# Side-chain replacements in a nanobody against a ChsH2 OB-fold protein

The target is the ChsH2 C-terminal OB-fold domain-containing protein from Betaproteobacteria.

Target sequence: MYVAPYPLWSPEPDAGLLASRAADTGELIFPAFPDASPLAARHAPVALPSIGEVYSFTVIHPTAKSGLAPYALGYVDLPGPVRIFGRLQGKARPAIGERYRAVPDEQFGYVFEAVEGASA

Starting nanobody, numbered sequentially along the chain: QVQLQESGGGLVQAGGSLRLSCAASGQTSSLYFMGWFRQAPGKEREFVALITLRSGSAYYADSVQGRFTISRDNAETTVYLQMNSLKPEDTAVYYCAAIKKYSTYSYGGYDYWGQGTQVTVSS

Here is the predicted structure of the unmutated complex.
């Protein structure tokens, strides 16, 4: 049974990943604190804009016995900035600086999908 | 859909006191924090104080700790900033600000801003 220890997504209609924003400095922490955390008293939960840029990545080449194609993992900088690690999908090989969108995922909670087709 | 209206600004001698008010109207039940920022000419807007609307907990910038007190009324629609022991460096436009729970992040970080009220502290 999958149980997330922290809220990942805003419950609002245009969901974004949640971060905790320090009320004084504006610094962001991902994932957001639960409401019960003592740290929540000085932080507001905010939804991050979902489109960011690849900071770094690596391509994983599974063994032939797995039957899986290569896939990418990396860091995406969302506006804030906040640097978030995740799966990079939609291209066999991402490039640093490319735009990706955070989207919900049943297995991982979130993944990043390439927006190359929207910008092409 | 929240409007913030500041009042209470003015001219005061160093060492004096002022009390700023911020009245919130509209869909105020969505608000999570209310607070105060200030901006002196040629400087970036800076945080002064906030209050958490559910708990009434207050938090202050180091530069005003011990001199300024933020509070709210019983209806929780008006927030006050009591400014004591004022110094010339407290001269600024003071802005009331409020943030909703789950607002989309932006620079500035707060969803609603008042128009500002001038505080001038003469030496």
């Amino acid at each position: 049974m999958y149980v997330a220890p922290y809220p990942l997504w805003s419950p609002e209609p245009d969901a974004g990943l949640l971060a905790s924003r320090a009320a004084d400095t504006g610094e962001l922490i991902f994932p957001a604190f639960p409401d019960a955390s003592p740290l929540a008293a000085r932080h507001a939960p905010v939804a991050l804009p979902s489109i960011g840029e690849v900071y770094s990545f690596t391509v994983i080449h599974p063994t032939a016995k797995s039957g899986l194609a290569p896939y990418a993992l990396g860091y995406v900088d969302l506006p804030g900035p906040v640097r978030i690690f995740g799966r990079l999908q939609g291209k066999a090989r991402p490039a640093i600086g490319e735009r990706y969108r955070a989207v919900p995922d049943e297995q991982f909670g979130y993944v990043f999908e390439a927006v190359e087709g929207a910008s092409a | 859909q929240v409007q913030l209206q500041e009042s209470g600004g003015g001219l005061v001698q160093a060492g004096g006191s002022l009390r700023l008010s911020c009245a919130a109207s509209g869909q105020t039940s969505s608000l999570y924090f209310m607070g105060w920022f200030r901006q002196a000419p040629g400087k970036e807007r800076e945080f002064v104080a906030l209050i958490t609307l559910r708990s009434g907990s207050a938090y202050y910038a180091d530069s005003v700790q011990g001199r300024f007190t933020i509070s709210r009324d019983n209806a929780e629609t008006t927030v006050y900033l009591q400014m004591n022991s004022l110094k010339p460096e407290d001269t600024a436009v003071y802005y009331c600000a409020a943030i909703k729970k789950y607002s989309t992040y932006s620079y500035g970080g707060y969803d609603y801003w008042g128009q500002g009220t001038q505080v001038t502290v003469s030496s």

All structures and effects on binding reported here come from computation, not experiment.

## 1. F33S + Y59R

F33S + Y59R is predicted to be severely damaging. In the starting binder, F33 of CDR1 rests against target A23, R42, H43 and A44, while Y59 of CDR2 hydrogen-bonds to target D24 and contacts R42. The mutant cannot be placed reliably on the target. Losing both rings or bringing a positive charge near target R42 could be responsible, and the starting design remains the incumbent.

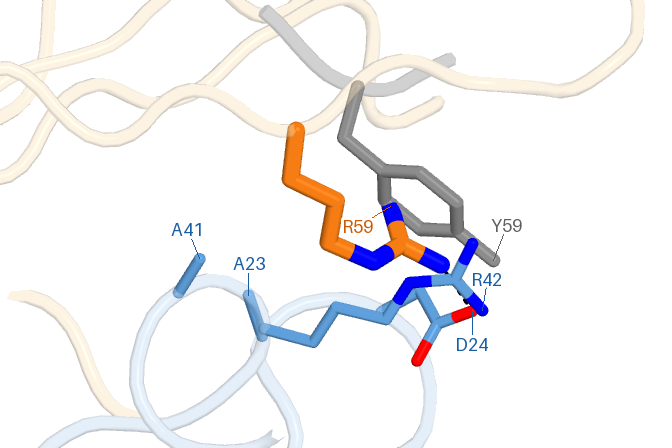
Y59R near target A23, D24, A41 and R42, with the old side chain in gray, the new one in orange and target residues in blue. Throughout, dashed lines are the polar contacts of just the one model drawn; the text follows the consensus of the predictions, so the two can differ.

## 2. K100R

K100R, in CDR3, is superior by the score and becomes the incumbent. The lysine has no persistent target contact, and the arginine only grazes target P45. Elsewhere, binder Y110 gains a contact with target R21. The charge is unchanged, so the benefit may come indirectly from how the loop sits.

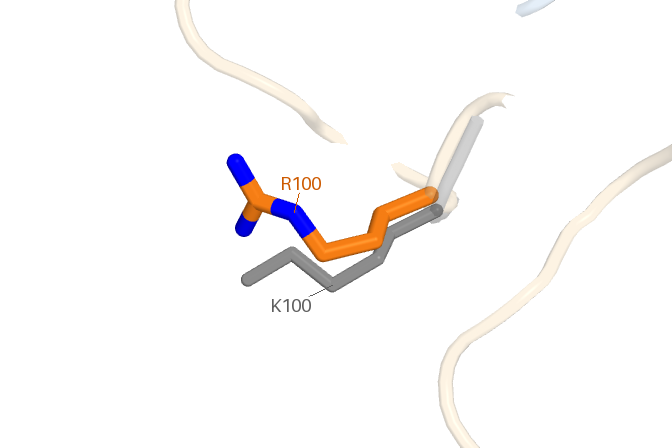
K100R, with no target residue close enough to be drawn.

## 3. Y59I + S103V

Y59I + S103V is far inferior by the score, and its binding mode is unresolved. In the incumbent, Y59 lies against target D24 and R42, and S103 of CDR3 forms a main-chain hydrogen bond with target strand residue A47. Isoleucine lacks tyrosine's reach and hydroxyl. Valine keeps the backbone groups but adds a branch that might crowd them. Neither effect is isolated.

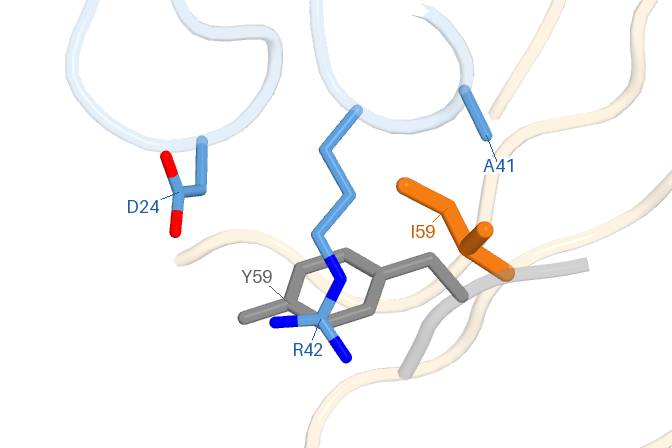
Y59I with target D24, A41 and R42.

## 4. F33G

F33G is predicted to be highly damaging. The incumbent's phenyl ring covers target A23, H43 and A44, whereas glycine has no side chain and allows more backbone motion. No dependable complex emerges, suggesting that this incumbent relies on the ring for contact or for support of CDR1.

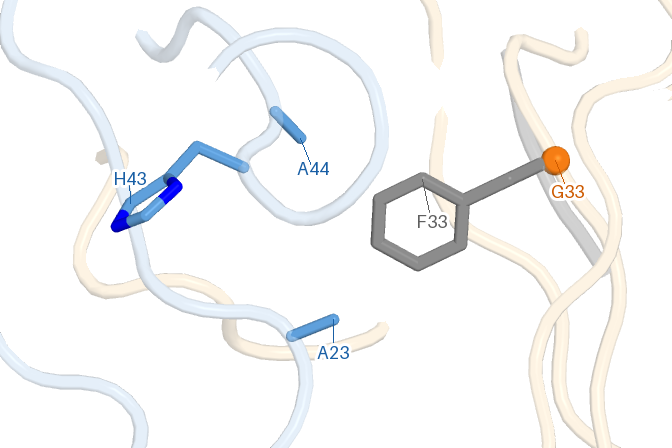
F33G, with the mutant laid onto the earlier design's pose beside target A23, H43 and A44.

## 5. K101L

K101L falls far below the incumbent by the score. K101 in CDR3 forms a salt bridge with target D35 and lies against P45. Leucine can offer nonpolar contact but cannot pair with aspartate, and the mutant's position on the target is uncertain. The charge pair may help secure CDR3 in this sequence context.

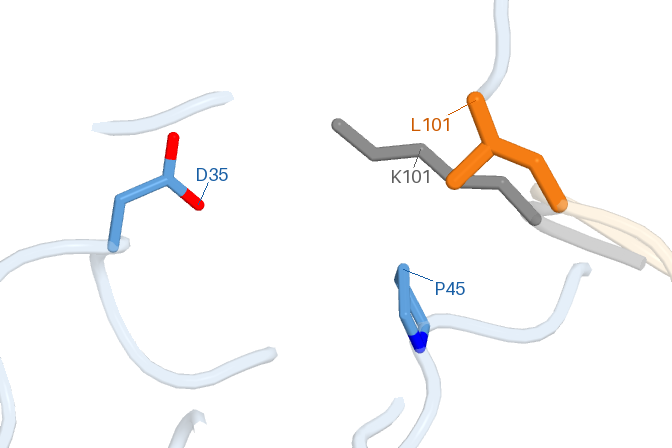
K101L with target D35 and P45.

## 6. T52N

T52N is inferior by the score. The CDR2 threonine hydrogen-bonds to the backbone of A41 in the target's short helix, while asparagine only brushes A40 and A41. Binder Y110 also loses its contact with target R21. In this pose, the longer amide appears unable to reproduce the bond made by the hydroxyl.

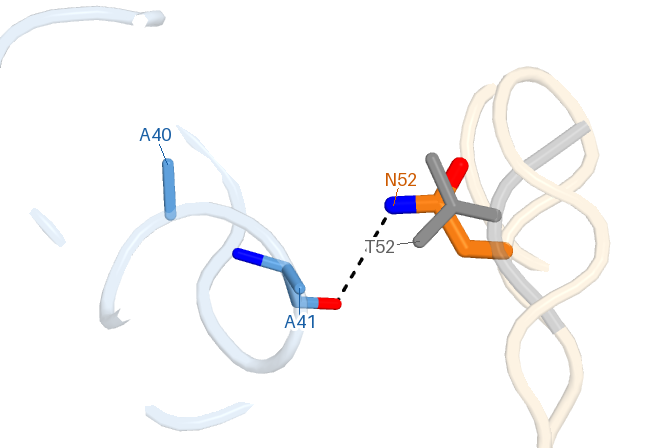
T52N with target A40 and A41.

## 7. S57D

S57D is predicted to be damaging. Serine and aspartate at this CDR2 position both make only marginal contact with target A41. Binder Y59 gains a hydrogen bond to the A41 backbone, but binder I99 loses contact with target A44. The added charge finds no partner, and the lost nonpolar contact may outweigh the new bond.

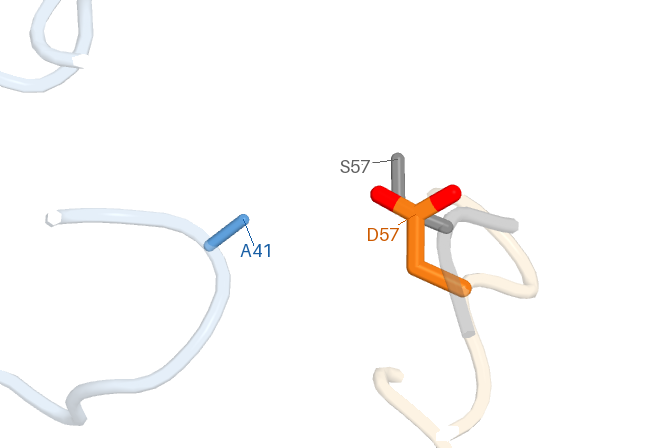
S57D with target A41.

## 8. T52S + I99L + K101R

T52S + I99L + K101R is markedly inferior by the score, although each replacement is conservative. In the incumbent, T52 bonds to the target A41 backbone, I99 of CDR3 contacts target A44, and K101 engages target D35 and P45. The mutant retains a hydroxyl, a hydrophobe and a positive charge, yet has no well-defined pose. Shape may therefore matter at one or more of these sites.

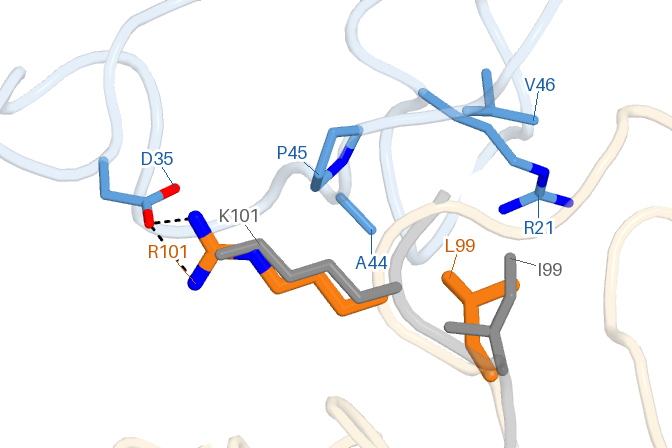
K101R + I99L with target R21, D35, A44, P45 and V46.

## 9. T52S + T104I + Y110L

T52S + T104I + Y110L is predicted to be very damaging, with no trustworthy placement. Alongside the change at T52, which bonds to target A41, it alters two CDR3 residues. T104 only skims target A47, while Y110 contacts target R21 and hydrogen-bonds to the A23 backbone. Leucine's side chain cannot make that bond, a plausible cost that cannot be separated from the other replacements.

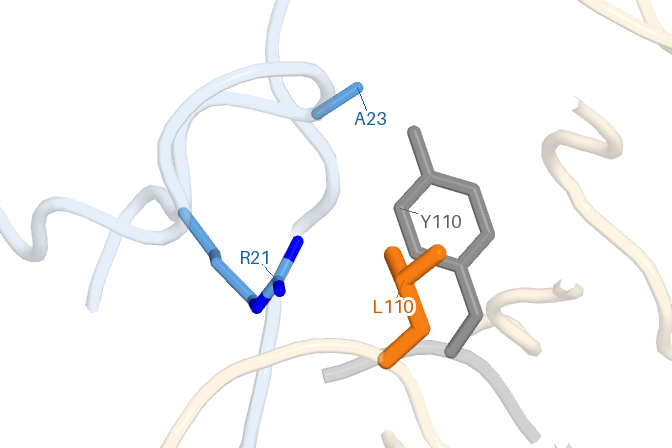
Y110L with target R21 and A23.

## 10. Y32V + F33W + Y59W

Y32V + F33W + Y59W is far inferior by the score. Y32 of CDR1 hydrogen-bonds to the target A40 backbone and covers A44 and P45. Binder F33 contacts target A23, H43 and A44, and Y59 contacts target D24 and R42. Valine removes a ring and hydroxyl, while the tryptophans may be too bulky. Without a credible pose, these explanations remain open.

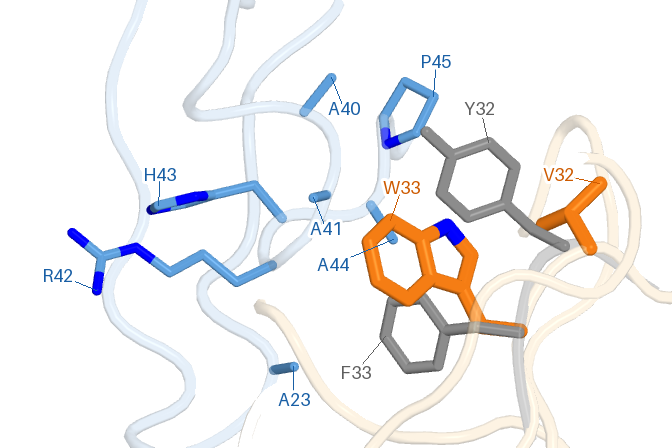
F33W + Y32V, with the mutant laid onto the earlier design's pose beside target A23 and A40 through P45.

## 11. Y32N

Y32N is predicted to be strongly damaging and leaves the binding mode undetermined. Asparagine can form hydrogen bonds, but it is probably too short to reach the target A40 backbone and too polar to replace the ring over A44 and P45. This single replacement points to a need for tyrosine's length or broad face.

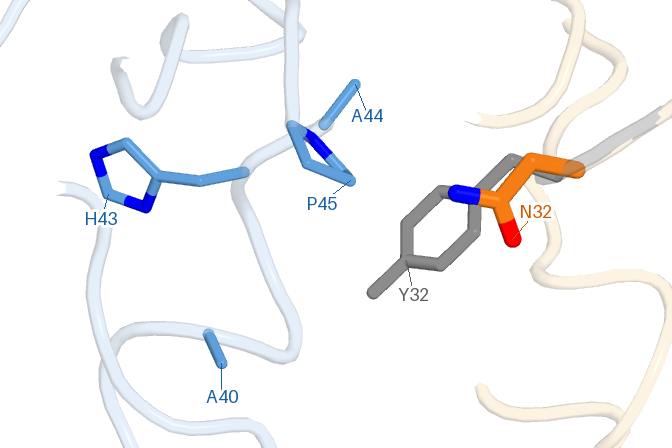
Y32N with target A40, H43, A44 and P45.

## 12. Y102W + Y105N

Y102W + Y105N is greatly inferior by the score, with no reliable complex. Y102 contacts target P11, L18 and P45, and Y105 contacts target L28, P79 and G80, also hydrogen-bonding to the G80 backbone. Their main chains bond to target P45 and A47, respectively. Enlarging the first ring or removing the second could disturb this pairing of CDR3 with the target strand.

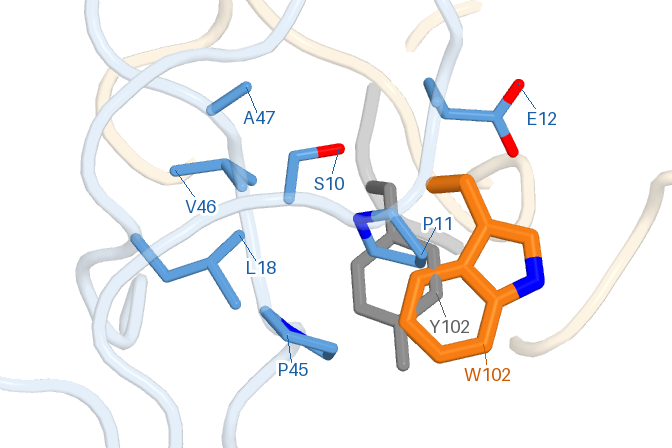
Y102W, with the mutant laid onto the earlier design's pose beside target S10, P11, E12, L18, P45, V46 and A47.

## 13. Y59E

Y59E is predicted to be severely damaging, and the mutant has no settled position. Tyrosine lies against both target D24 and R42. Glutamate might pair with the arginine, but it risks repulsion from the aspartate and lacks a flat ring. A neutral aromatic appears better suited to these oppositely charged neighbors.

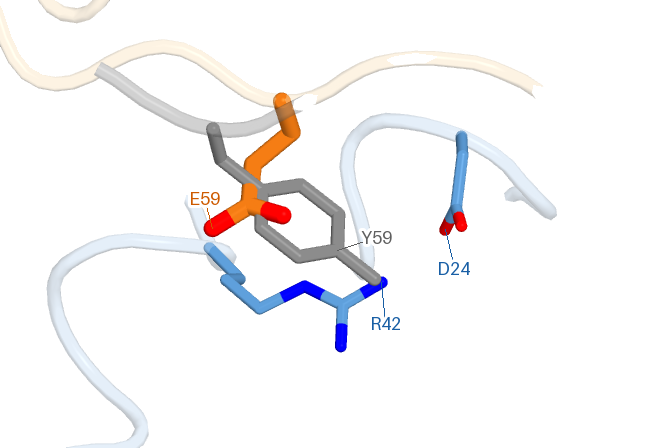
Y59E with target D24 and R42.

## 14. L50H + T104P + G108Y

L50H + T104P + G108Y is much inferior by the score and yields no convincing pose. L50 of CDR2 contacts target A23, while CDR3 residues T104 and G108 only graze target A47 and R21, respectively. Histidine adds polarity at a nonpolar contact, proline restricts the backbone beside the strand pairing, and tyrosine needs far more room than glycine. Any of these could contribute.

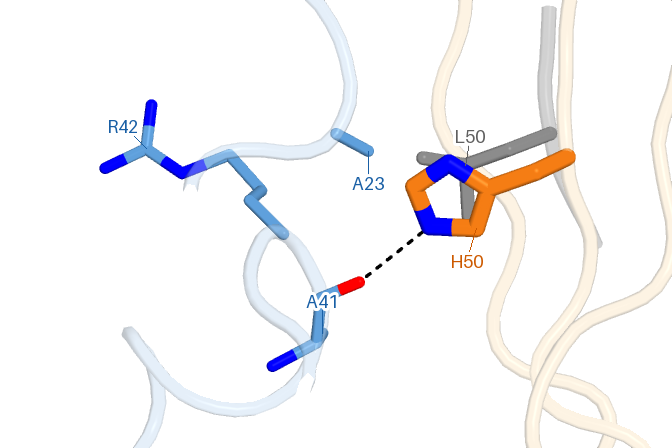
L50H with target A23, A41 and R42.

## 15. A58T + K101L + Y107P

A58T + K101L + Y107P is predicted to be advantageous and becomes the incumbent, retaining K100R. Position 58 in CDR2 has no lasting target contact before or after. L101 keeps the contact with target P45 but gives up the D35 salt bridge. Y107 in CDR3 has no consistent partner, whereas P107 lightly touches target R21, which binder Y110 ceases to contact.

K101L alone is strongly unfavorable in the same background, so A58T, Y107P or both change its effect. Proline might stiffen CDR3 in a useful shape, but the contacts do not establish this.

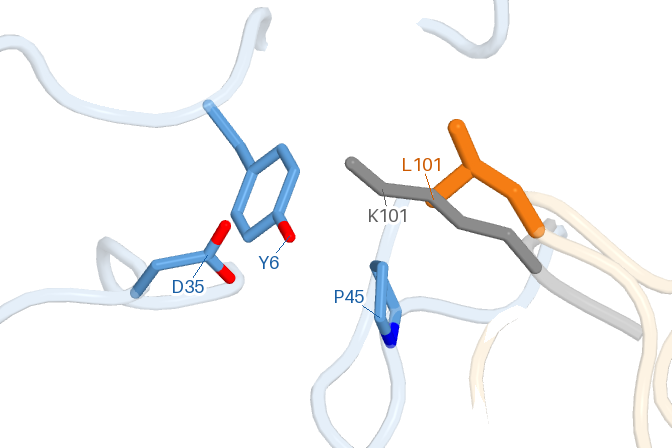
K101L with target Y6, D35 and P45.

## 16. F33G + T52N

F33G + T52N is superior by the score and is retained. G33 gives up the ring's contacts with target A23, R42, H43 and A44, and residue 52 trades a faint contact with target A41 for one with D35. Binder F47, a framework residue, gains contact with target A23, as does L50 with target R42 and Y59 with target A41. Binder Y59 loses a hydrogen bond to target D24, and Y102 loses its side-chain contact and backbone bond with target P45.

Removing the ring may let the binder settle differently against the target helix. Each replacement is unfavorable alone in the earlier incumbent, so the gain could depend on their pairing, on the replacements from mutant 15, or on both.

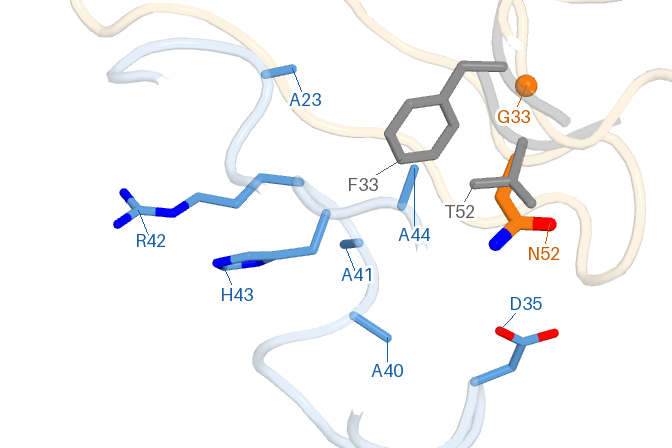
F33G + T52N with target A23, D35 and A40 through A44.

## Final design and target preferences

The best design carries F33G + T52N + A58T + K100R + K101L + Y107P. It is far superior to the start by the score, and its interface is predicted with moderate confidence.

Final sequence: QVQLQESGGGLVQAGGSLRLSCAASGQTSSLYGMGWFRQAPGKEREFVALINLRSGSTYYADSVQGRFTISRDNAETTVYLQMNSLKPEDTAVYYCAAIRLYSTYSPGGYDYWGQGTQVTVSS

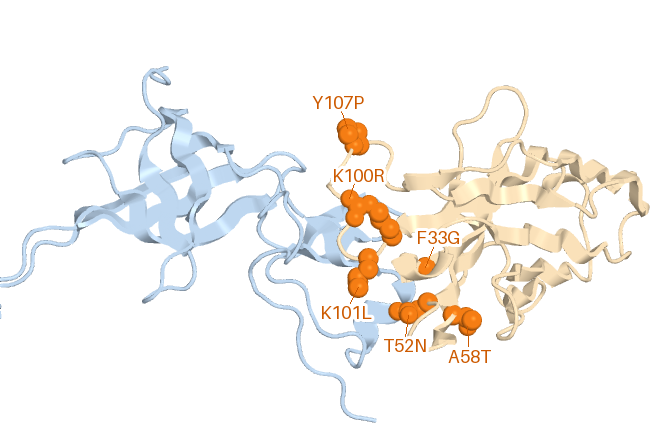
The whole final complex, with the target in pale blue, the binder in pale orange and side chains that differ from the start as orange spheres.

The predictions favor a CDR3 that runs along the target strand, with S103 and Y105 making main-chain bonds to target A47. Tyrosines cover the surfaces on either side: Y102 meets target Y6, P11, E12 and L18, and Y105 meets target L28, P49 and G80. Nonpolar I99 and L101 contact target A44 and Y6, respectively, while the P107 backbone bonds to target R21.

Single replacements most clearly support tyrosine at binder positions 32 and 59. In the final model, Y32 covers target A44 and P45 and hydrogen-bonds to D35, while Y59 lies against target A41 and R42 and bonds to the latter. Binder F47, L50 and Y110 add contact around target A23 and R42. Positive charges suit the target's acidic loop residues, with binder R54 pairing with D35 and R100 with E12.

The predictions disfavor a short polar residue at binder position 32 and acidic residues at 57 or 59. Combinations that replace Y102, Y105 or Y110 also fare poorly, although individual effects are unresolved. G33, N52 and L101 are favored only in combination with other replacements and are best avoided as isolated changes.